Interviewer: A tryptophan sits on a strand of this site, with arginines nearby. What protein does it belong to?

Designer: A pyridoxamine 5'-phosphate oxidase N-terminal domain-containing protein from Actinomycetes, faced here by a 94-residue minibinder. The structures and binding effects are all computed estimates, which experiments would have to confirm.

Interviewer: The target sequence is MTTHEQARSRKERRRDTLARLTDDKDSWIATASPDGQPCLVPLSFAWDGATLVMCTRRSNPTARNVASRGEVVVTLGHTRDVVHIEGTAEVVEGSALAKESADTFATKLRWDPRNRQTWVYLRITPRVVKAWREENELKDRLIMSDGRWLD

The starting binder is HRSEDSRIMEELDEVWDALEESYLALKASSSSSSSSSSEAALAGGGGGSLESLRAAARAALERFLRFLRDPKSLEYVLRNVEIIDAYIDLRRLL

Backbone model:
């Protein structure tokens, strides 16, 4: 028998979501080809205060999918402590990514690809965020809409 | 001074480029080009006998496996798991 804690408020879920964005190193990212073929892979990321910044080789399917179609889904946590992020993504060359974002990625992941021609950044701007743990949090799982945190 | 992370990134680039180059060369050869000429103008540095291409591919695979023996190197590959697809695809062509 699972004991349920009291449901978190939207403010508490926002705090917990921002903590995961800061502290977690890995995420799952879902992209689609122009034909709608899904692709779901793990990628490491950094949070620069506004966007998730990931990095992959430009030839990888995830990068090609983002270049052709910028609608993505990113998940953090696990199936009993979910952060579900719908966002828009763009491919950004290392020379074009803001220094602060590239520095944040390099510091967090101890990996600095900005000067590597074969790597690109994926910059994901959240639009919709849903967060929940147990069933008592499902009703109010929406905590960001249209890029804005909900009260 | 180079950090350990910079050294690993440079080696990853080299290993990956060797894998990708080998895969593309073997894929082009396995597409059954009817031309047997080794002097095609577009192949100004990329052509070779099939045996030579396979030898280069096996060397690239072996180099990648050696790179993965270092747990730190493996961590970088796991952050970008799609890189494994080139290795798998190359093995299928051999």
């Amino acid at each position: 028998m699972t004991t349920h804690e009291q449901a978190r408020s939207r403010k508490e879920r926002r705090r917990d979501t921002l903590a995961r964005l800061t502290d977690d190193k890995d995420s799952w990212i879902a992209t689609a080809s122009p034909d709608g073929q899904p692709c779901l892979v793990p990628l490491s990321f950094a949070w620069d205060g506004a966007t998730l910044v990931m990095c992959t080789r430009r030839s990888n399917p995830t990068a090609r999918n983002v270049a052709s179609r910028g609608e993505v889904v990113v998940t953090l946590g696990h199936t009993r402590d979910v952060v579900h992020i719908e966002g828009t993504a763009e491919v950004v060359e290392g020379s074009a990514l803001a220094k602060e974002s590239a520095d944040t990625f390099a510091t967090k992941l101890r990996w600095d690809p900005r000067n590597r021609q074969t790597w690109v950044y994926l910059r994901i701007t959240p639009r919709v965020v849903k967060a929940w743990r147990e069933e008592n949090e499902l009703k109010d799982r929406l905590i960001m809409s249209d890029g804005r945190w909900l009260d | 001074h180079r950090s350990e992370d910079s050294r690993i990134m440079e080696e990853l680039d080299e290993v990956w480029d060797a894998l990708e180059e080998s895969y593309l060369a073997l894929k082009a050869s396995s597409s059954s080009s009817s031309s047997s000429s080794s002097e095609a103008a577009l192949a100004g540095g990329g052509g070779g006998s099939l045996e030579s291409l396979r030898a280069a591919a096996r060397a690239a695979l072996e180099r990648f496996l050696r790179f993965l023996r270092d747990p730190k190197s493996l961590e970088y590959v796991l952050r970008n798991v799609e890189i494994i697809d080139a290795y798998i695809d190359l093995r299928r062509l051999l």

How do they meet?

Designer: The binder's first helix runs past that tryptophan, Trp119, and the target's Trp111, Arg57 and Arg116. Its fourth and fifth helices reach the target's Leu109, Val41 and Pro42. Each mutant is compared with the incumbent, the best design so far.

Interviewer: Take M9D with N80D. What do the original residues touch?

Designer: Binder Met9 and Asn80 both lie against the target's Trp111 and Trp119, and Met9 also meets Pro113. The pair is expected to hurt badly. No reliable placement emerges, perhaps because charges are costly to bury against aromatic rings, though neither edit is isolated.

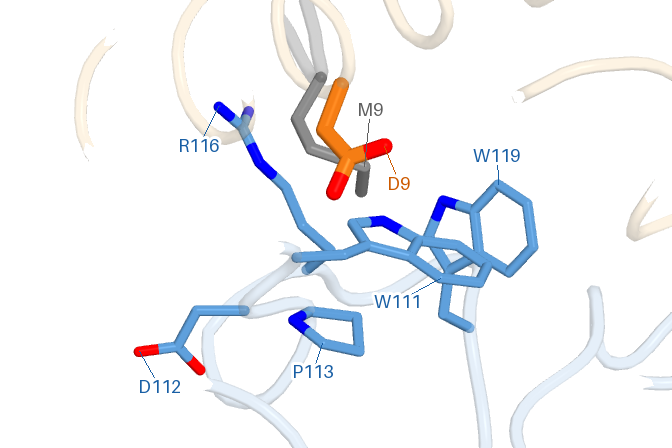
M9D laid onto the earlier pose near Trp111, Pro113 and Trp119, with the old side chain gray, the new one orange and target residues blue. The close-ups each come from a single predicted structure, whose polar contacts are dashed; the discussion ignores those that don't recur across predictions.

Interviewer: What about R79Y?

Designer: Arg79, in the binder's fourth helix, contacts the target's Ser44, Leu109 and Trp111 and hydrogen-bonds to the Leu109 backbone, near the like-charged Lys25. Tyrosine is predicted to be damaging. The binding arrangement becomes uncertain; possibly a rigid ring fits poorly where a flexible chain lay.

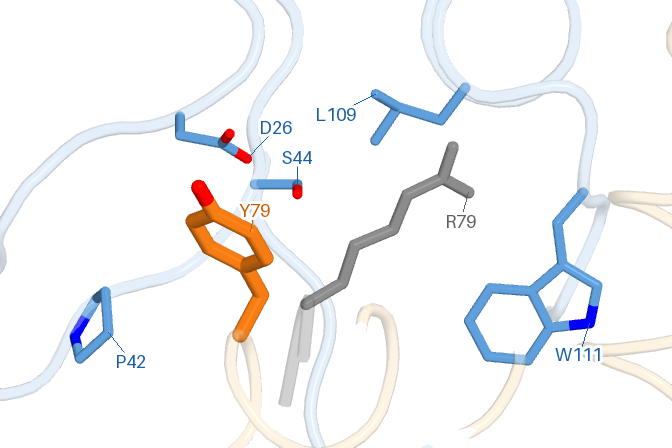
R79Y with target Asp26, Ser44, Leu109 and Trp111.

Interviewer: And Y76K, on the same helix?

Designer: Tyr76 rests against target Trp111 and hydrogen-bonds to the Arg110 backbone. This edit is expected to hurt. Lysine only grazes target Leu109, while binder Arg79 loses its Ser44 contact and backbone hydrogen bond. The ring probably helps seat this helix.

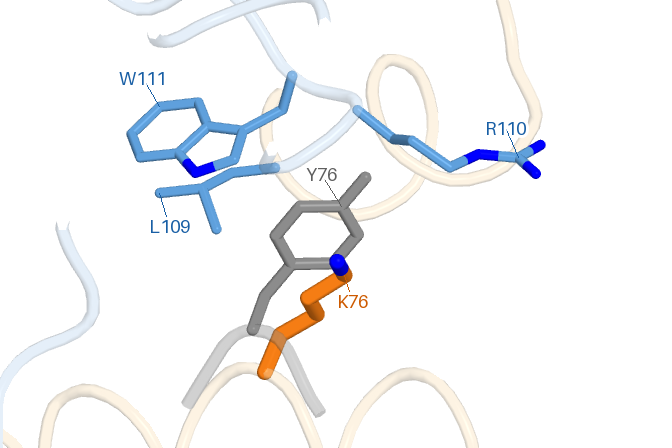
Y76K with target Leu109, Arg110 and Trp111.

Interviewer: How does E10K fare?

Designer: Glu10, in the binder's first helix, lies against target Arg116. Reversing its charge is predicted to be damaging. The complex has no dependable geometry, plausibly because lysine and arginine repel.

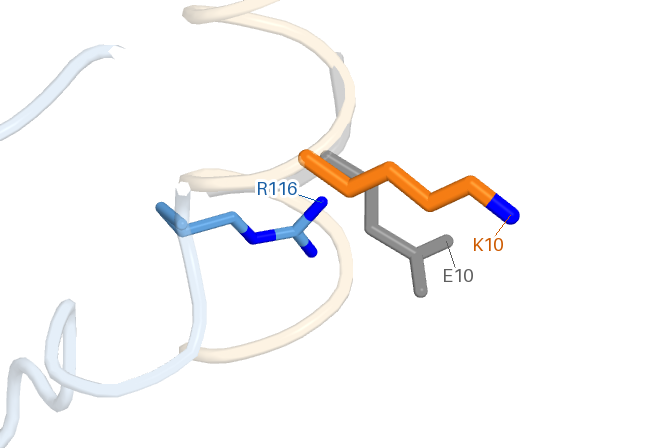
E10K laid onto the earlier pose, beside target Arg116.

Interviewer: Suppose E10D comes with W16A.

Designer: Glu10 meets target Arg116, as before, and Trp16 leans on target Arg57. Together the edits are expected to help greatly, and this mutant becomes the incumbent. Asp10 forms a salt bridge with Arg116, Ala16 still touches Arg57, and binder Ile83 now reaches it too, although Asp5 loses its bridge to target Arg110. Better charge pairing or less crowding could be responsible; the credit cannot be divided.

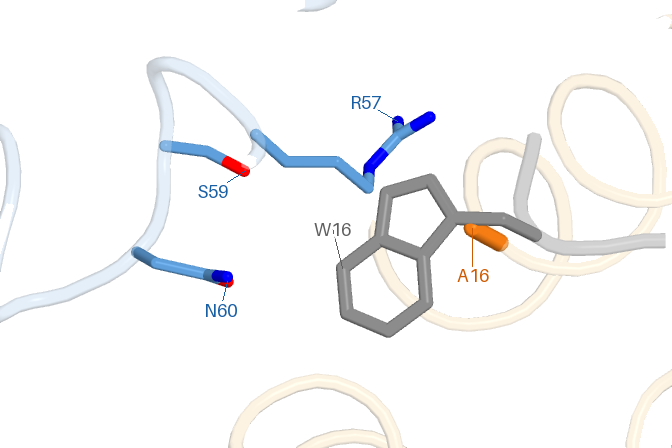
W16A with target Arg57, Ser59 and Asn60.

Interviewer: What happens with D17A?

Designer: Binder Asp17 has a salt bridge to target Arg57. Its removal is predicted to be tolerated, and the incumbent stays. Alanine hardly reaches the arginine, but other binder acids are nearby, which may make this bridge dispensable.

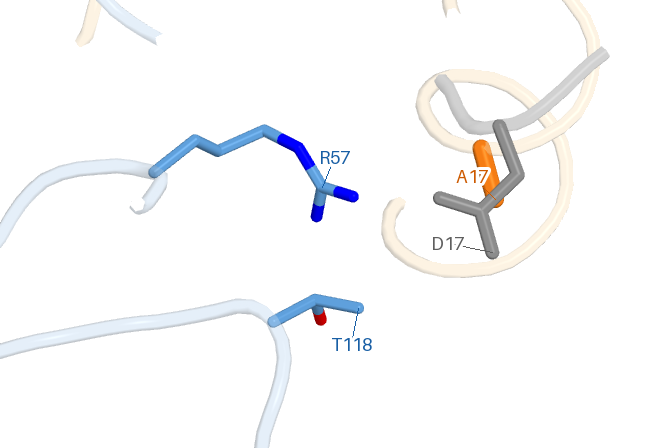
D17A with target Arg57 and Thr118.

Interviewer: Consider A16Q with N80D.

Designer: Ala16 touches target Arg57; Asn80, in a binder loop, hydrogen-bonds to target Thr56 and contacts Trp119. The combination is predicted to be severely damaging. Gln16 keeps the Arg57 contact and Asp80 adds hydrogen bonds to Asn60 and the Arg57 backbone, yet binder Ile83 loses Arg57. The new bonds may not repay burying a charge, or glutamine may crowd the arginine.

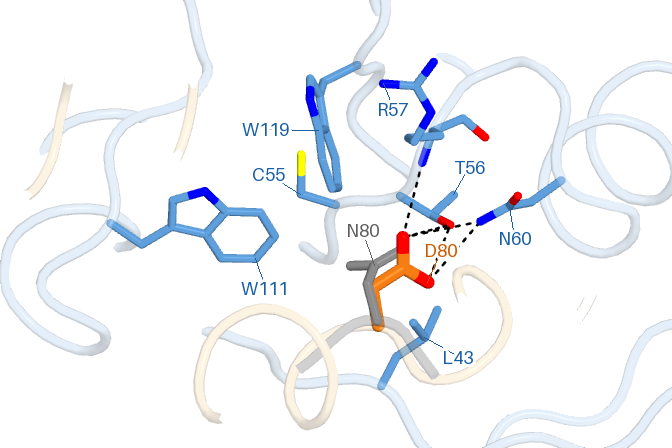
N80D with target Thr56, Arg57, Asn60 and Trp119.

Interviewer: Where does L61A act?

Designer: In the binder's third helix, where Leu61 has no lasting contact with the target. Alanine is expected to help, and it joins the incumbent. It makes no steady contact either, but binder Asp5 regains its bridge to target Arg110, Arg79 pairs with target Asp26, and Val81 meets target Val41. A shift within the binder could do that, though the local contacts offer no explanation.

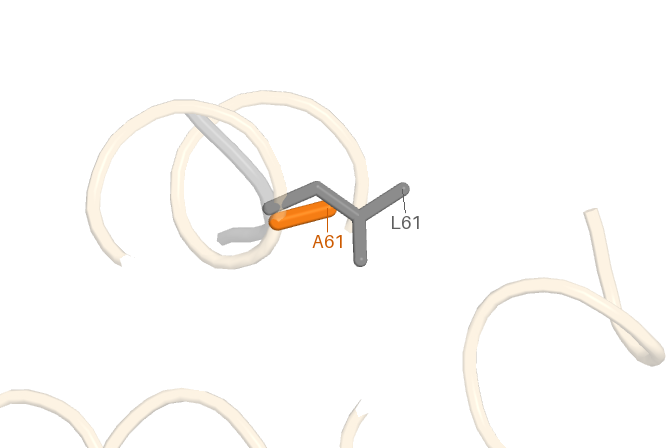
L61A, with no target residue near enough to draw.

Interviewer: What of D13S with I83R?

Designer: Binder Asp13 forms salt bridges to the target's Arg57 and Arg116 and hydrogen bonds to Thr118 and Trp119. Ile83, in the fifth helix, lies against Arg57. This mutant is expected to hurt a great deal. Its docking is unresolved. Setting arginine beside arginine is a plausible cause, but the serine could contribute.

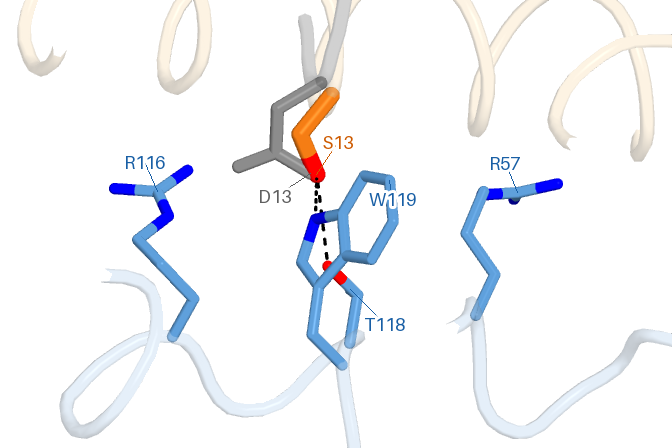
D13S with target Arg57, Arg116, Thr118 and Trp119.

Interviewer: And D13Y with V81F?

Designer: Asp13 holds that same polar network, while binder Val81 sits against the target's Val41 and Pro42. These edits are predicted to be highly damaging. Tyr13 contacts the target's Trp111, Pro113, Arg116 and Trp119, and Phe81 keeps only Pro42. Binder Met9 loses Trp119 and Ile83 loses Arg57, suggesting that one or both rings displace their neighbors.

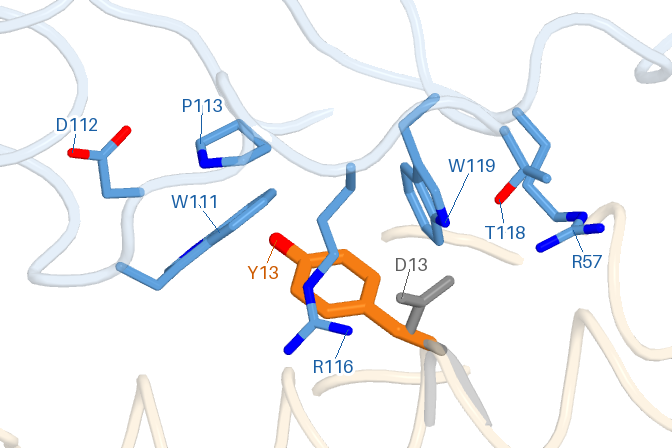
D13Y with target Arg57, Trp111, Arg116 and Trp119.

Interviewer: How about D10N with E20K?

Designer: Binder Asp10 bridges to target Arg116 and hydrogen-bonds to Trp111; Glu20 bridges to target Arg57 and hydrogen-bonds to Ser59. Changing both is expected to hurt substantially. Asn10 manages a hydrogen bond to Arg116, and Lys20 finds no stable partner. The likely cost is lost charge pairing with the arginines.

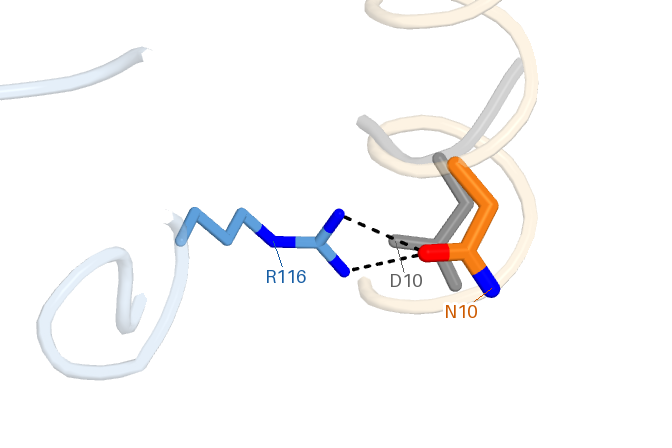
D10N beside target Arg116, with the old binder laid onto the new pose.

Interviewer: Take E20N by itself.

Designer: It replaces the binder glutamate that engages target Arg57 and Ser59, and is predicted to be damaging. Asparagine scarcely brushes either, and binder Arg79 trades its Asp26 bridge for other contacts. Being shorter and neutral, the amide probably lacks both reach and attraction.

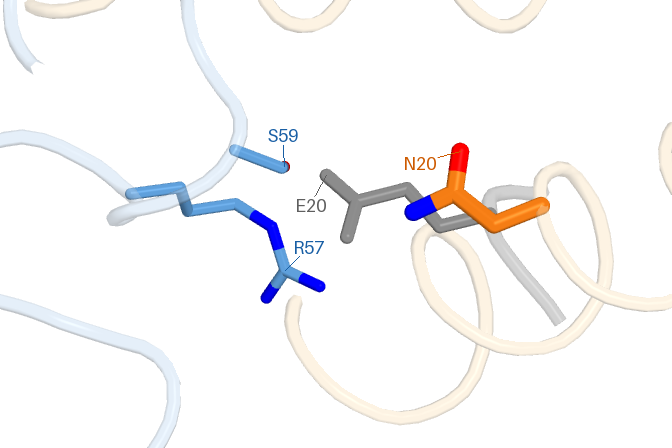
E20N with target Arg57 and Ser59.

Interviewer: What does L12Y do?

Designer: In the incumbent, binder Leu12 has no persistent target contact. Tyrosine there is expected to hurt. It reaches the target's Arg57 and Trp119, but the binder loses Asp13's hydrogen bond to Thr118, Glu82's packing against Thr62 and Ile83's contact with Arg57. The ring seems to disturb more than it supplies.

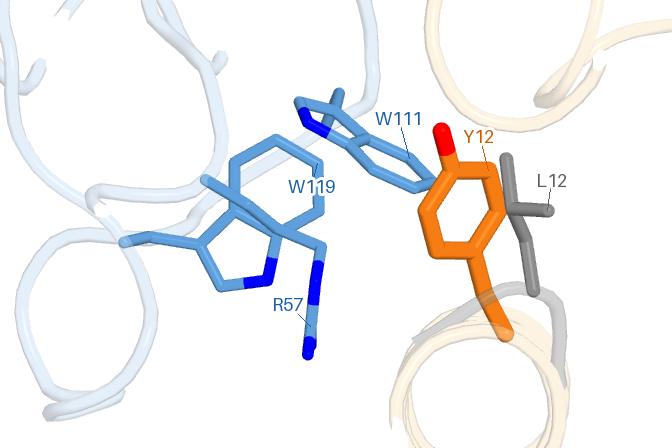
L12Y with target Arg57, Trp111 and Trp119.

Interviewer: And E20W?

Designer: Again the starting point is Glu20's salt bridge to target Arg57 and hydrogen bond to Ser59. Tryptophan is predicted to be very damaging. It settles against nothing on the target, so its large surface apparently offers no substitute for the carboxylate.

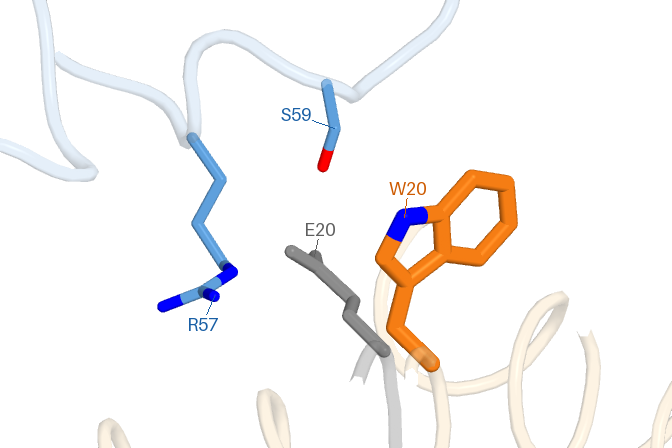
E20W with target Arg57 and Ser59.

Interviewer: Consider L78F with R79Q.

Designer: Binder Leu78 skims target Pro42, and Arg79 has a salt bridge to target Asp26. The pair is predicted to be tolerated, leaving the incumbent in place. Phe78 remains peripheral, and Gln79 touches Asp26 without the bridge, so that charge pair looks optional.

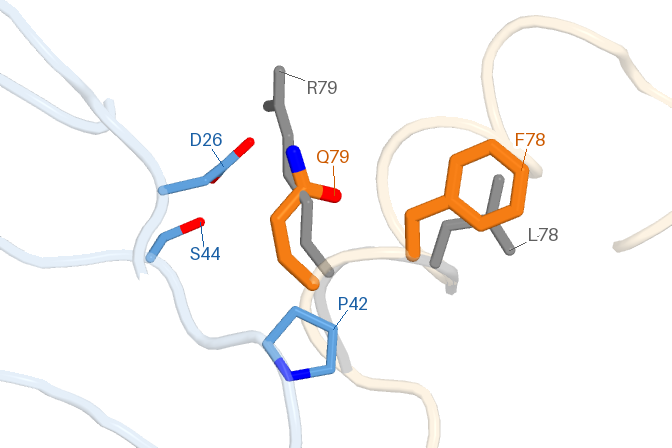
R79Q and L78F with target Asp26, Pro42 and Ser44.

Interviewer: What about D13G?

Designer: Binder Asp13 ties into the target's Arg57, Arg116, Thr118 and Trp119. Glycine is predicted to be advantageous, making this the incumbent. Gly13 only brushes Arg57 and Trp119, while binder Asp17 gains a hydrogen bond to Thr118 and Ser6 gains one to the target's Arg110 backbone. Glycine usually destabilizes helices, but here the extra room may let the helix sit better. Asp13's bonds appear replaceable, so losing them need not explain the earlier serine and tyrosine mutants.

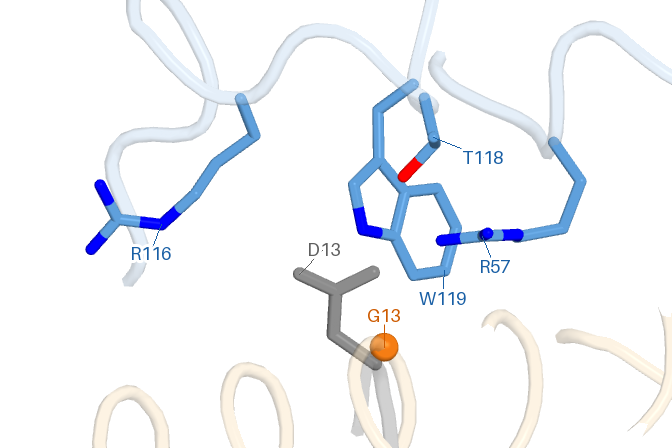
D13G with target Arg57, Arg116, Thr118 and Trp119.

Interviewer: How do S6T and R79L fare together?

Designer: Binder Ser6 hydrogen-bonds to the target's Arg110 backbone, and Arg79 pairs with Asp26 near Lys25. They are expected to make little difference, so neither is kept. Thr6 retains a hydrogen bond and touches target Trp111; Leu79 nestles against target Asp26, Pro42 and Leu43. Nonpolar contact may offset the lost bridge.

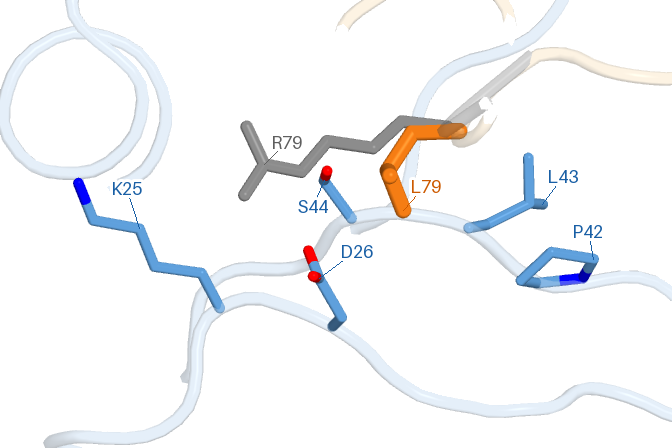
R79L with target Lys25, Asp26, Pro42 and Leu43.

Interviewer: And S6V with E20S?

Designer: Ser6 bonds to the target's Arg110 backbone, and Glu20 to its Arg57 and Ser59. This mutant is expected to hurt considerably. The binder adopts a different pose, with Val6 out of steady contact and Ser20 touching Arg57 and hydrogen-bonding to target Thr118. Losing the hydroxyl, the acid or both may unseat the helix.

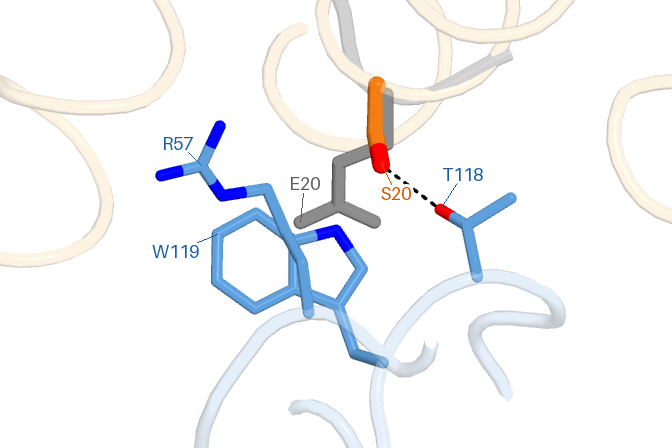
E20S with target Arg57, Thr118 and Trp119, the old binder laid onto the new pose.

Interviewer: Which design comes out best overall?

Designer: The one carrying E10D, D13G, W16A and L61A. It is predicted to bind far better than the start, with a confidently modelled interface.

Its sequence is HRSEDSRIMDELGEVADALEESYLALKASSSSSSSSSSEAALAGGGGGSLESLRAAARAAAERFLRFLRDPKSLEYVLRNVEIIDAYIDLRRLL

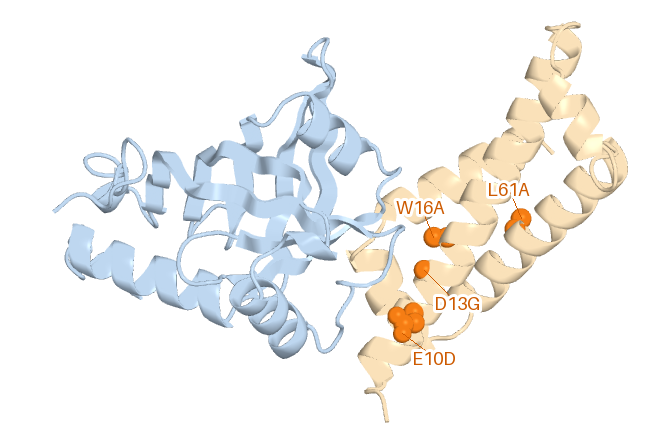
The final complex, with the target pale blue, the binder pale orange and side chains that differ from the start as orange spheres.

Interviewer: So what does this target want from a binder?

Designer: The predictions favor acids placed to meet its arginines: aspartate at binder position 10 for Arg116, and glutamate at 20 for Arg57 and Ser59. Every mutant replacing Glu20 is expected to hurt, whereas Asp17 could go when tested. Between those acids, they favor little bulk, with glycine at 13 and alanine at 16, though the alanine is never tested alone.

The modelled interface also uses a hydroxyl at binder position 6 for the target's Arg110 backbone, Met9 and Asn80 against its tryptophans, Val81 against Val41 and Pro42, Glu82 at Thr62, and Ile83 against Arg57. Tyrosine is preferred to lysine at 76, and alanine to leucine at 61, away from the interface. Position 79 accepts glutamine or leucine in paired edits.

The predictions disfavor positive charges facing the target's arginines and tyrosine at 12 or 79. On the evidence of paired edits, they also disfavor acids at 9 and 80 and rings at 13 and 81. Around Arg57 and Trp119, they favor leaving room over adding contacts.